Client: The target is a bacterial sterol carrier family protein. Its largely helical site mixes methionines and a phenylalanine with polar side chains. How does an antibody Fv cover the greasy groups while accommodating the polar ones?

Target sequence: MNEVIKTAIHALEEKLPNGFDGSVKFEIENEGSVIVNETGCSESSDEADCTLTADKETFQDIMSGDLNSTAAFMQGKLKVDGDMGMAMRLASILA

Starting Fv: VH: QVQLQESGPGLVKPSETLSLTCAVSGYSISSGILGGWIRQPPGKGLEWIGSILFSGSTNYNPSLKSRVTISVDTSKNQFSLKLSSVTAADTAVYYCAGHFLESGGETNWGQGTLVTVSS VL: QSVLTQPPSVSAAPGQKVTISCSGSSSNIGAGLVSWYQQLPGTAPKLLIYDDSNRPSGIPDRFSGSKSGTSATLGITGLQTGDEADYYCGTLLLPFILVFGGGTKLEIK

Backbone model:
């Protein structure tokens, strides 16, 4: 497990200490994928109800609060695929 | 400069379908992010009707969802609204709006068109 | 029903400053991008502020926007009689929901 993925898991566990009601995959370009679900957060390439795709810097800026996830999407820096309702709920938690 | 212009009948009979088109000029809709429809009944506030990602996904105001269809025609550079089973309560100025990558974070609005529902 | 709460009206004299509040939640203002619109009587809404605090070209810097947590504020300084209008806040939510406040009437005494 590379350092970017380890850092992403720790950041998501802080924001989602009780997991997430649904499943969302974070595809971090050139690094790997992380899934959050009701049991928590782990490195995984499995299918999820919603997939978010961005580069490492974009996810870091979102997680730190320096970039709003809606703004990232509107700028084309964040791609969203699958269940849009999950993306909306997750965006409110990560805000 | 991207411009949006609503078109369609200004008068619709009760129980019929309200149908409007938003023509986009100055920018290719296939390169945009989303389009949407907003209305304002006379003397009242703004109400979001629904939006469409120009890739095809839609989201509608729950209070209108059963009667609303929004669609896109990229070959005509247009998107459209259909609102079925209209009543006098659907009388409003209807605006189209769009969000395009090259316009930064701005939402571009049309001029609006009044649609009256009356016998 | 309006999801975002604005005062129904505010008033001030020419030359003064006014603020208009927009209260929401973490799921709308907190997660989204706030915009503000001016609507002069009998006209279409005009965008004043987008992305929480940005002014479109042609909007003077006496109009300002800010966001803190679940609330947003429109500030207007150097009030002119031509500023008498309705002001709406809105929030664009990922990916494609637009939520509006009920509007605030600004009266210039």
């Amino acid at each position: 497990m590379n350092e970017v993925i380890k850092t992403a898991i720790h950041a998501l566990e802080e924001k989602l200490p009780n997991g997430f009601d649904g499943s969302v995959k974070f595809e971090i370009e050139n690094e790997g994928s992380v899934i959050v679900n009701e049991t928590g957060c782990s490195e995984s390439s499995d299918e999820a109800d919603c997939t978010l795709t961005a580069d490492k810097e974009t996810f870091q800026d979102i997680m730190s609060g320096d970039l709003n996830s809606t703004a990232a999407f509107m700028q084309g820096k964040l791609k969203v695929d699958g269940d849009m309702g999950m993306a909306m709920r997750l965006a409110s938690i990560l805000a | 400069q991207v411009q949006l212009q609503e078109s369609g009948p200004g008068l619709v009979k009760p129980s019929e379908t309200l149908s409007l088109t938003c023509a986009v000029s100055g920018y290719s809709i296939s390169s945009g992010i989303l389009g949407g429809w907003i209305r304002q009944p006379p003397g009242k506030g703004l109400e979001w009707i629904g939006s469409i990602l120009f890739s095809g996904s839609t989201n509608y105001n729950p209070s209108l969802k059963s009667r609303v269809t929004i669609s896109v025609d990229t070959s005509k550079n247009q998107f459209s609204l259909k609102l079925s089973s209209v009543t006098a309560a659907d009388t409003a100025v209807y605006y189209c709006a769009g969000h395009f990558l090259e316009s930064g974070g701005e939402t571009n609005w049309g001029q609006g068109t009044l649609v009256t529902v009356s016998s | 029903q309006s999801v975002l709460t604005q005062p129904p009206s505010v008033s001030a004299a020419p030359g003064q400053k006014v603020t208009i509040s927009c209260s929401g939640s973490s799921s709308n203002i907190g997660a989204g991008l706030v915009s503000w619109y001016q609507q002069l009587p009998g006209t279409a809404p005009k965008l004043l502020i987008y992305d929480d605090s940005n002014r479109p070209s042609g909007i003077p810097d006496r109009f300002s926007g800010s966001k803190s947590g679940t609330s947003a504020t429109l500030g207007i300084t150097g009030l002119q009689t031509g500023d008498e209008a309705d002001y709406y806040c809105g929030t664009l939510l990922l990916p494609f929901i637009l939520v509006f406040g009920g509007g605030t009437k600004l009266e210039i005494k």

Consultant: We can take each mutant against the current lead, numbering sequentially along each chain. Every structure, gain and loss here is a computational estimate, with nothing measured.

Client: Would heavy-chain leucine 53 to glycine, with light-chain leucine 94 to serine and phenylalanine 96 to proline, bind more weakly than the start, or more strongly?

Consultant: Far more weakly, by prediction. Originally, heavy-chain Leu53 and light-chain Leu94 meet target Phe73, while light-chain Phe96 covers target Met84. The mutant has no reliable pose, plausibly because so much nonpolar surface disappears together.

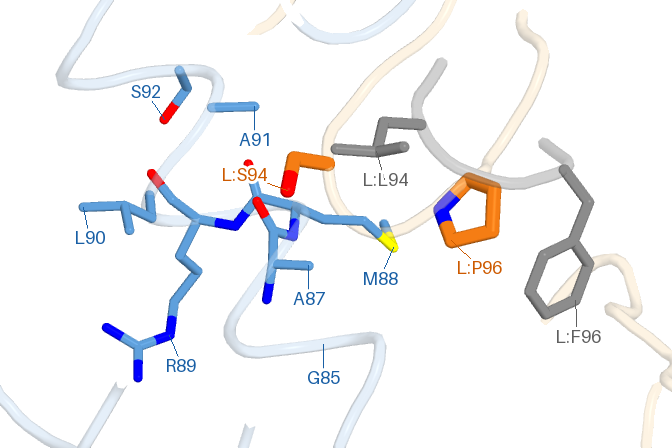
Light-chain leucine 94 to serine and phenylalanine 96 to proline, overlaid near target Met88, with old side chains gray, new ones orange and target residues blue. Dashes in these pictures mark polar contacts in a single prediction; only those that persist from model to model count as bonds in the text.

Client: Are heavy-chain leucine 34 to isoleucine and serine 57 to tyrosine, with light-chain leucine 94 to phenylalanine, predicted to strengthen or weaken binding?

Consultant: To strengthen it, so all three enter the current lead. Heavy-chain Tyr57 reaches target Met84 and Met88, where serine had no steady contact, and heavy-chain Ile34 adds target Phe73. Light-chain Phe94 loses a backbone hydrogen bond to target Thr70 but gains those same methionines. Rings suit flexible, polarizable methionine, which may outweigh the packing lost by heavy-chain Ile33 and Leu53.

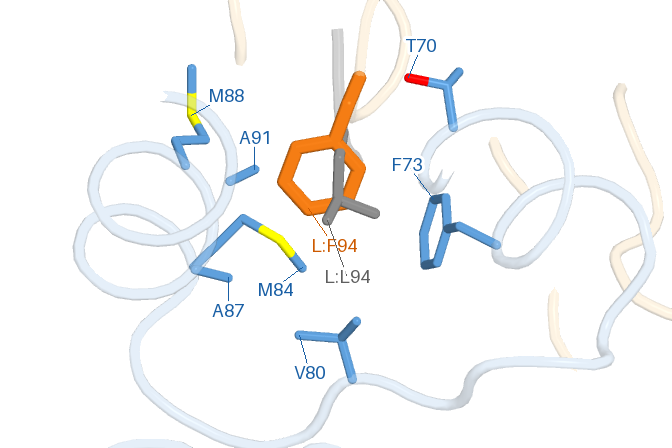
Light-chain leucine 94 to phenylalanine, beside target Phe73, Met84 and Met88.

Client: Would light-chain leucine 93 to glycine, proline 95 to leucine and isoleucine 97 to threonine be worth keeping?

Consultant: No, predicted binding declines. Light-chain positions 93 and 97 had little contact to lose, but Leu95 and its neighbour Phe94 both let go of target Met84. Removing proline and adding glycine may loosen the loop.

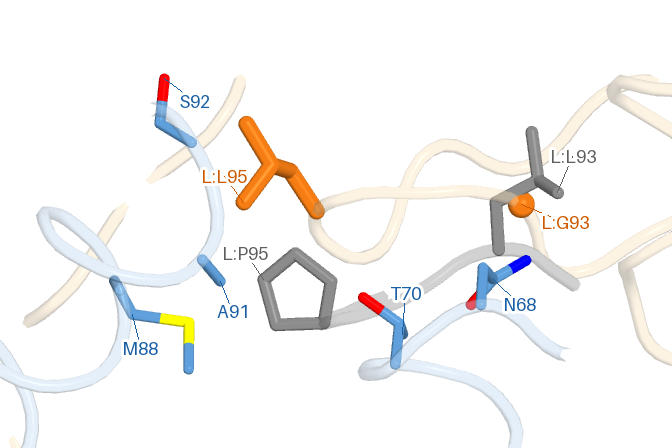
Light-chain proline 95 to leucine and leucine 93 to glycine, overlaid near target Thr70 and Met88.

Client: Would heavy-chain leucine 101 to alanine with light-chain proline 95 to tyrosine make binding weaker or stronger?

Consultant: Weaker, the prediction says. Light-chain Tyr95 gains target Phe73, Val80 and Ala87 but leaves Met88, while the short heavy-chain Ala101 no longer reaches target Met74. Heavy-chain Tyr57 also loses target Met88, so the new packing apparently fails to repay the old.

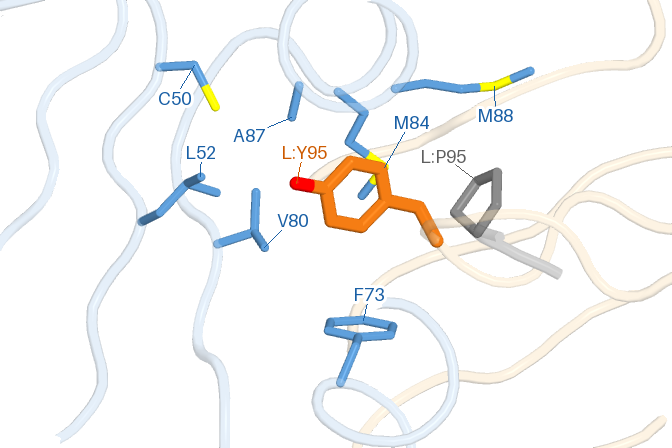
Light-chain proline 95 to tyrosine, beside target Phe73, Val80 and Met84.

Client: Is heavy-chain asparagine 59 to aspartate with light-chain glycine 32 to alanine predicted to strengthen or weaken binding?

Consultant: To weaken it. Before and after, these positions only graze target Met88 and Asn68 respectively, so the contacts don't explain the decline.

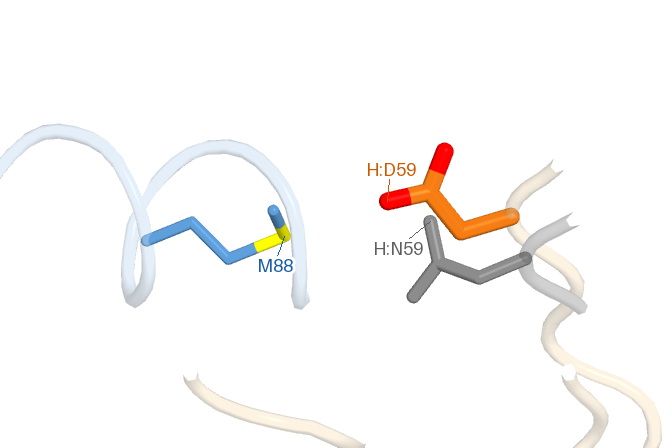
Heavy-chain asparagine 59 to aspartate, near target Met88.

Client: Would it pay to adopt heavy-chain leucine 101 to glutamate, with light-chain leucine 33 to asparagine and aspartate 51 to tryptophan?

Consultant: No, computed binding falls sharply, and the mutant cannot be placed reliably. In the current lead, heavy-chain Leu101 covers target Met74, and light-chain Leu33 lies against target Asn68, Thr70 and Ala71. Polar replacements probably spoil that packing, though tryptophan could also crowd target Gln75.

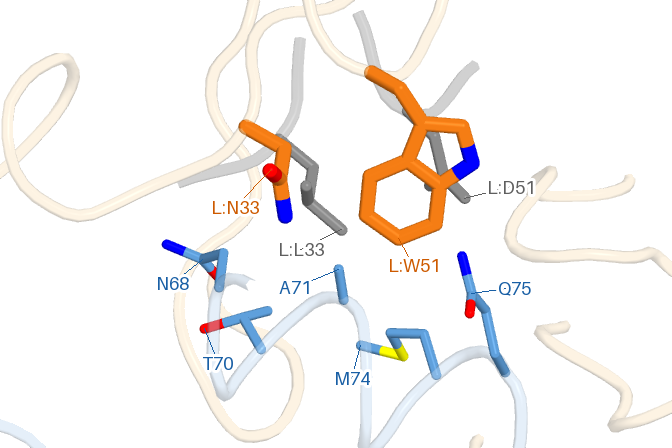
Light-chain leucine 33 to asparagine and aspartate 51 to tryptophan, near target Ala71 and Gln75.

Client: Would light-chain alanine 31 to serine and leucine 92 to glutamine give weaker binding, or stronger?

Consultant: Weaker is the expectation. Light-chain position 31 keeps its backbone hydrogen bond to target Asn68, but Gln92 only brushes the target's Met74, which leucine rested against. An amide probably suits that methionine less well.

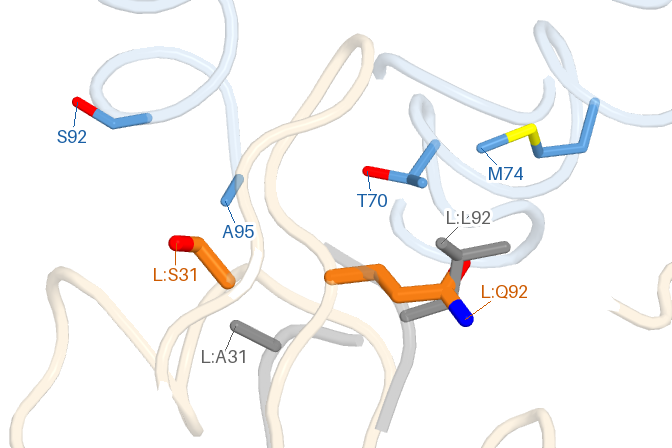
Light-chain alanine 31 to serine and leucine 92 to glutamine, near target Thr70 and Met74.

Client: Is heavy-chain glycine 105 to aspartate with light-chain phenylalanine 94 to histidine predicted to strengthen or weaken binding?

Consultant: To strengthen it greatly, and both join the current lead. Light-chain His94 trades phenylalanine's broad packing for a smaller patch, hydrogen bonding to target Ser92 and the Met88 backbone. The pose shifts, bringing light-chain Phe96 onto target Thr70 and Phe73 and returning heavy-chain Leu53 to that phenylalanine, though light-chain Ala31 loses its hydrogen bond. Histidine's polar ring seems well matched here. Heavy-chain Asp105 makes no lasting contact, but its contribution cannot be separated out.

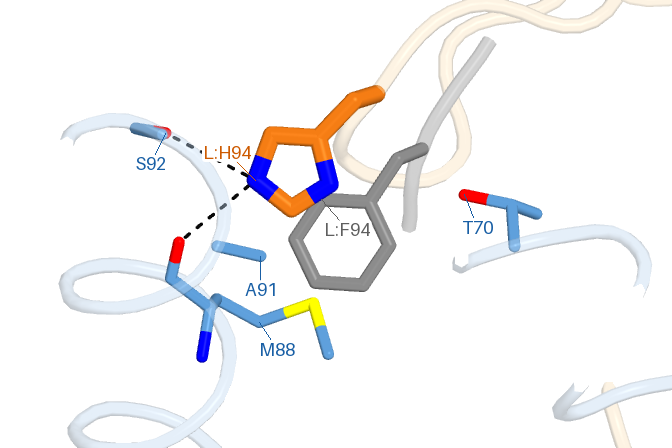
Light-chain phenylalanine 94 to histidine, overlaid near target Met88 and Ser92.

Client: Would heavy-chain leucine 53 to alanine and tyrosine 57 to lysine, with light-chain aspartate 51 to asparagine, be worth keeping?

Consultant: No, predicted binding drops steeply, with no trustworthy pose. Heavy-chain Leu53 and Tyr57 together cover target Phe73, Met84, Gly85 and Met88, a patch probably ill served by a methyl group and a charge. Light-chain Asp51's hydrogen bond to target Gln75 may suffer too.

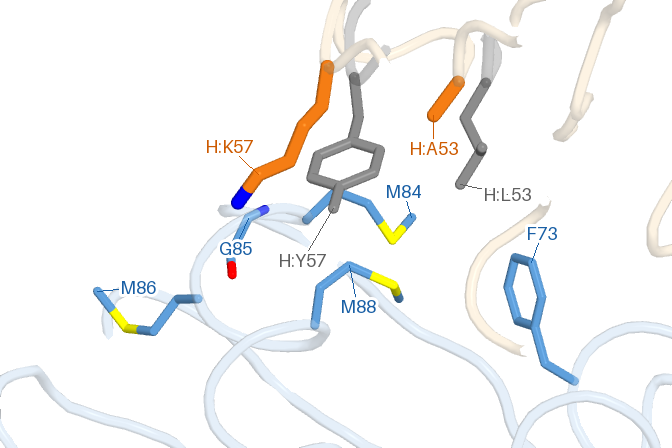
Heavy-chain tyrosine 57 to lysine and leucine 53 to alanine, overlaid near target Phe73 and Met84.

Client: Would heavy-chain leucine 53 to isoleucine with light-chain leucine 33 to glutamate bind more weakly or more strongly?

Consultant: Much more weakly, as modelled, and no convincing arrangement emerges. Glutamate may bury a charge where leucine met target Thr70 and Ala71, while isoleucine's branching may fit target Phe73 poorly.

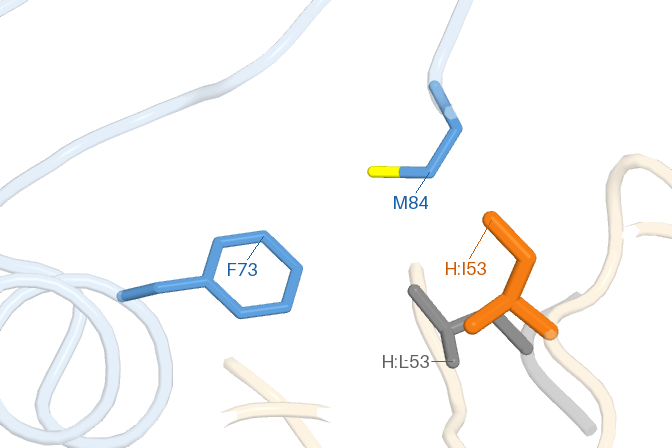
Heavy-chain leucine 53 to isoleucine, overlaid near target Phe73 and Met84.

Client: Is heavy-chain leucine 53 to methionine with light-chain proline 95 to methionine expected to strengthen or weaken binding?

Consultant: Expected to weaken it greatly. Both methionines keep their predecessors' partners, yet light-chain His94 loses its packing and hydrogen bond with target Met88. Perhaps the neighbouring proline holds histidine in position.

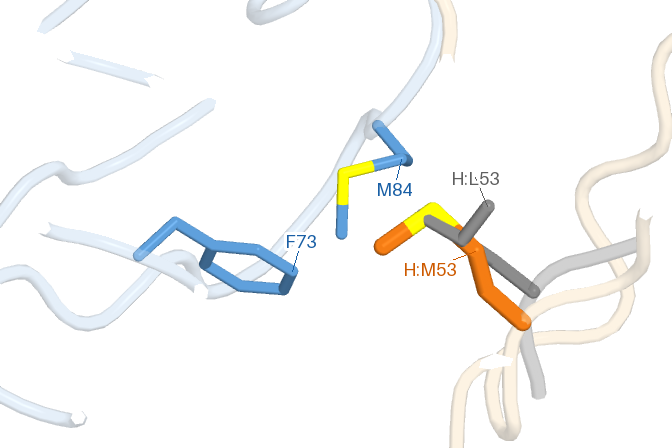
Heavy-chain leucine 53 to methionine, beside target Phe73 and Met84.

Client: Are heavy-chain tyrosine 57 to leucine and histidine 99 to phenylalanine worth adopting?

Consultant: No, computed binding is far poorer and the pose is uncertain. Heavy-chain His99 hydrogen bonds to the backbone of target Met74, which phenylalanine's ring cannot do. Leucine may also cover target Met84, Gly85 and Met88 less fully than tyrosine.

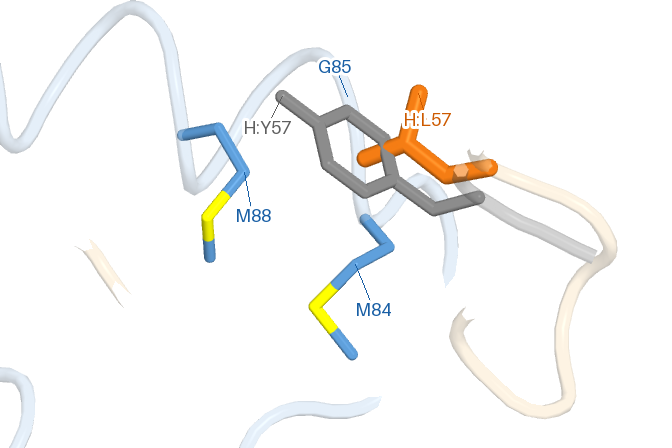
Heavy-chain tyrosine 57 to leucine, overlaid near target Met84, Gly85 and Met88.

Client: Would heavy-chain tyrosine 57 to phenylalanine and aspartate 105 to alanine leave binding weaker or stronger?

Consultant: Far weaker, by prediction. The ring still covers target Met84, Gly85 and Met88, and alanine merely skims target Met74, so the contacts offer no explanation. Either the lost hydroxyl or the lost charge could matter.

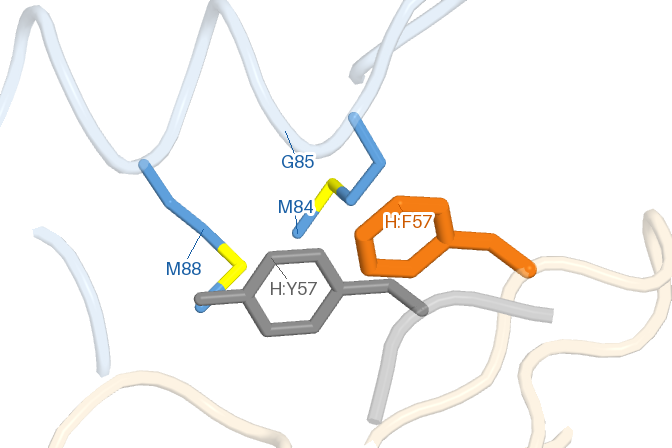
Heavy-chain tyrosine 57 to phenylalanine, beside target Met84, Gly85 and Met88.

Client: Are heavy-chain leucine 53 to asparagine and tyrosine 57 to phenylalanine predicted to strengthen or weaken binding?

Consultant: To weaken it severely, leaving no dependable pose. Heavy-chain Phe57 keeps its contacts in the previous mutant, so the added trouble may be a polar amide replacing leucine against target Phe73 and Met84.

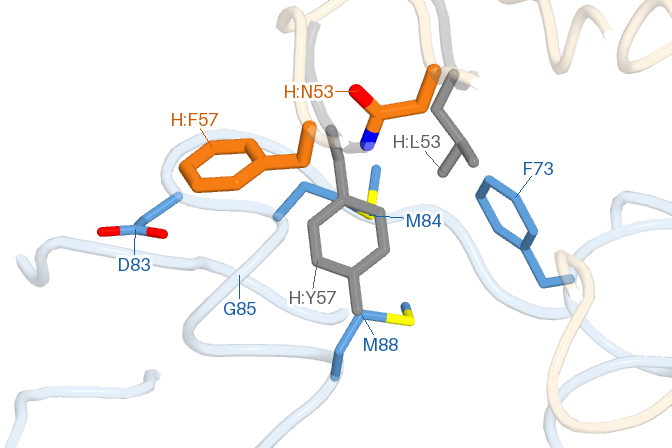
Heavy-chain tyrosine 57 to phenylalanine and leucine 53 to asparagine, overlaid near target Phe73 and Met84.

Client: Would heavy-chain leucine 53 to tyrosine and leucine 101 to lysine be worth keeping?

Consultant: No, modelled binding declines. Tyrosine retains target Phe73 and Met84, but lysine makes only glancing contacts where leucine pressed against target Phe73 and Met74. Light-chain His94 also loses both hydrogen bonds, which new packing by its loop neighbours apparently cannot offset.

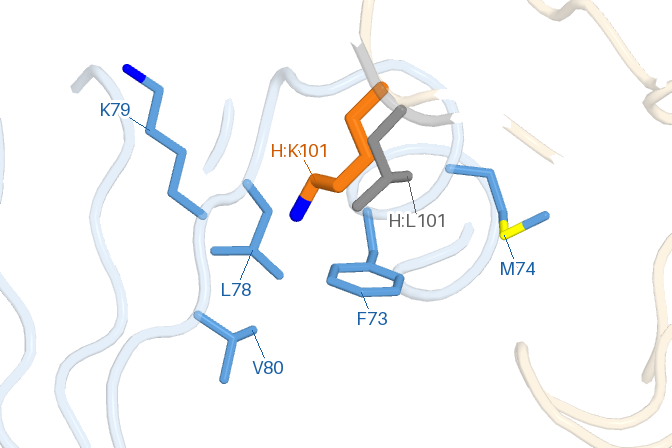
Heavy-chain leucine 101 to lysine, near target Phe73, Met74 and Lys79.

Client: Would heavy-chain isoleucine 34 to threonine, with light-chain leucine 92 to histidine and phenylalanine 96 to glutamate, bind more weakly or more strongly?

Consultant: Far more weakly, the prediction suggests, with no credible placement. All three original side chains touch target Met74, and the isoleucine and phenylalanine also meet target Phe73. Making them polar together probably dismantles the hydrophobic centre.

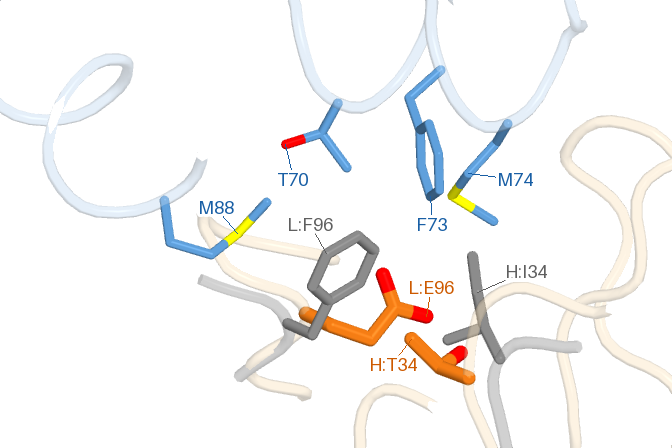
Light-chain phenylalanine 96 to glutamate and heavy-chain isoleucine 34 to threonine, overlaid near target Phe73 and Met74.

Client: Which design comes out best overall?

Consultant: The one carrying heavy-chain Ile34, Tyr57 and Asp105 with light-chain His94. It is predicted to bind far better than the start, with moderate confidence in its interface.

Final sequence: VH: QVQLQESGPGLVKPSETLSLTCAVSGYSISSGIIGGWIRQPPGKGLEWIGSILFSGYTNYNPSLKSRVTISVDTSKNQFSLKLSSVTAADTAVYYCAGHFLESGDETNWGQGTLVTVSS VL: QSVLTQPPSVSAAPGQKVTISCSGSSSNIGAGLVSWYQQLPGTAPKLLIYDDSNRPSGIPDRFSGSKSGTSATLGITGLQTGDEADYYCGTLLHPFILVFGGGTKLEIK

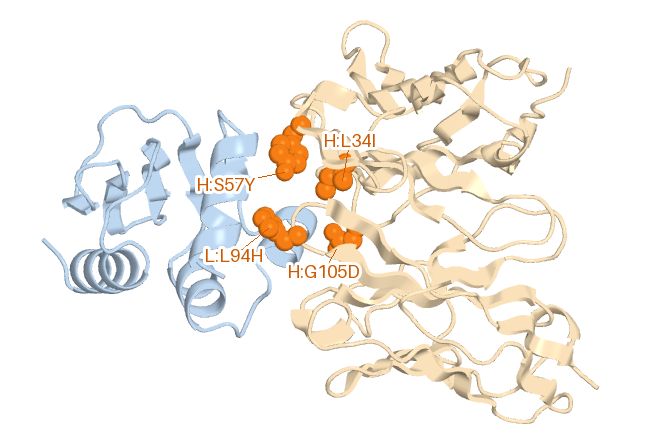
The whole final complex, with the target pale blue, the binder pale orange and side chains differing from the start as orange spheres.

Client: What does this target want from a binder?

Consultant: The predictions favor nonpolar cover for target Phe73 and Met74, shared among heavy-chain Ile34, Leu53 and Leu101 and light-chain Leu92 and Phe96. Alongside, they favor heavy-chain Tyr57 over target Met84 and Met88, and light-chain Leu33 against target Thr70 and Ala71.

Polar side chains are favored where they find partners: light-chain His94 with target Ser92 and the Met88 backbone, heavy-chain His99 with the target's Met74 backbone, and light-chain Asp51 with target Gln75.

The predictions argue against shrinking the packing residues, making them polar or charged, replacing light-chain Pro95, or removing the heavy-chain Tyr57 hydroxyl and Asp105 charge together. Since every mutant combines substitutions, each single-position preference remains an inference.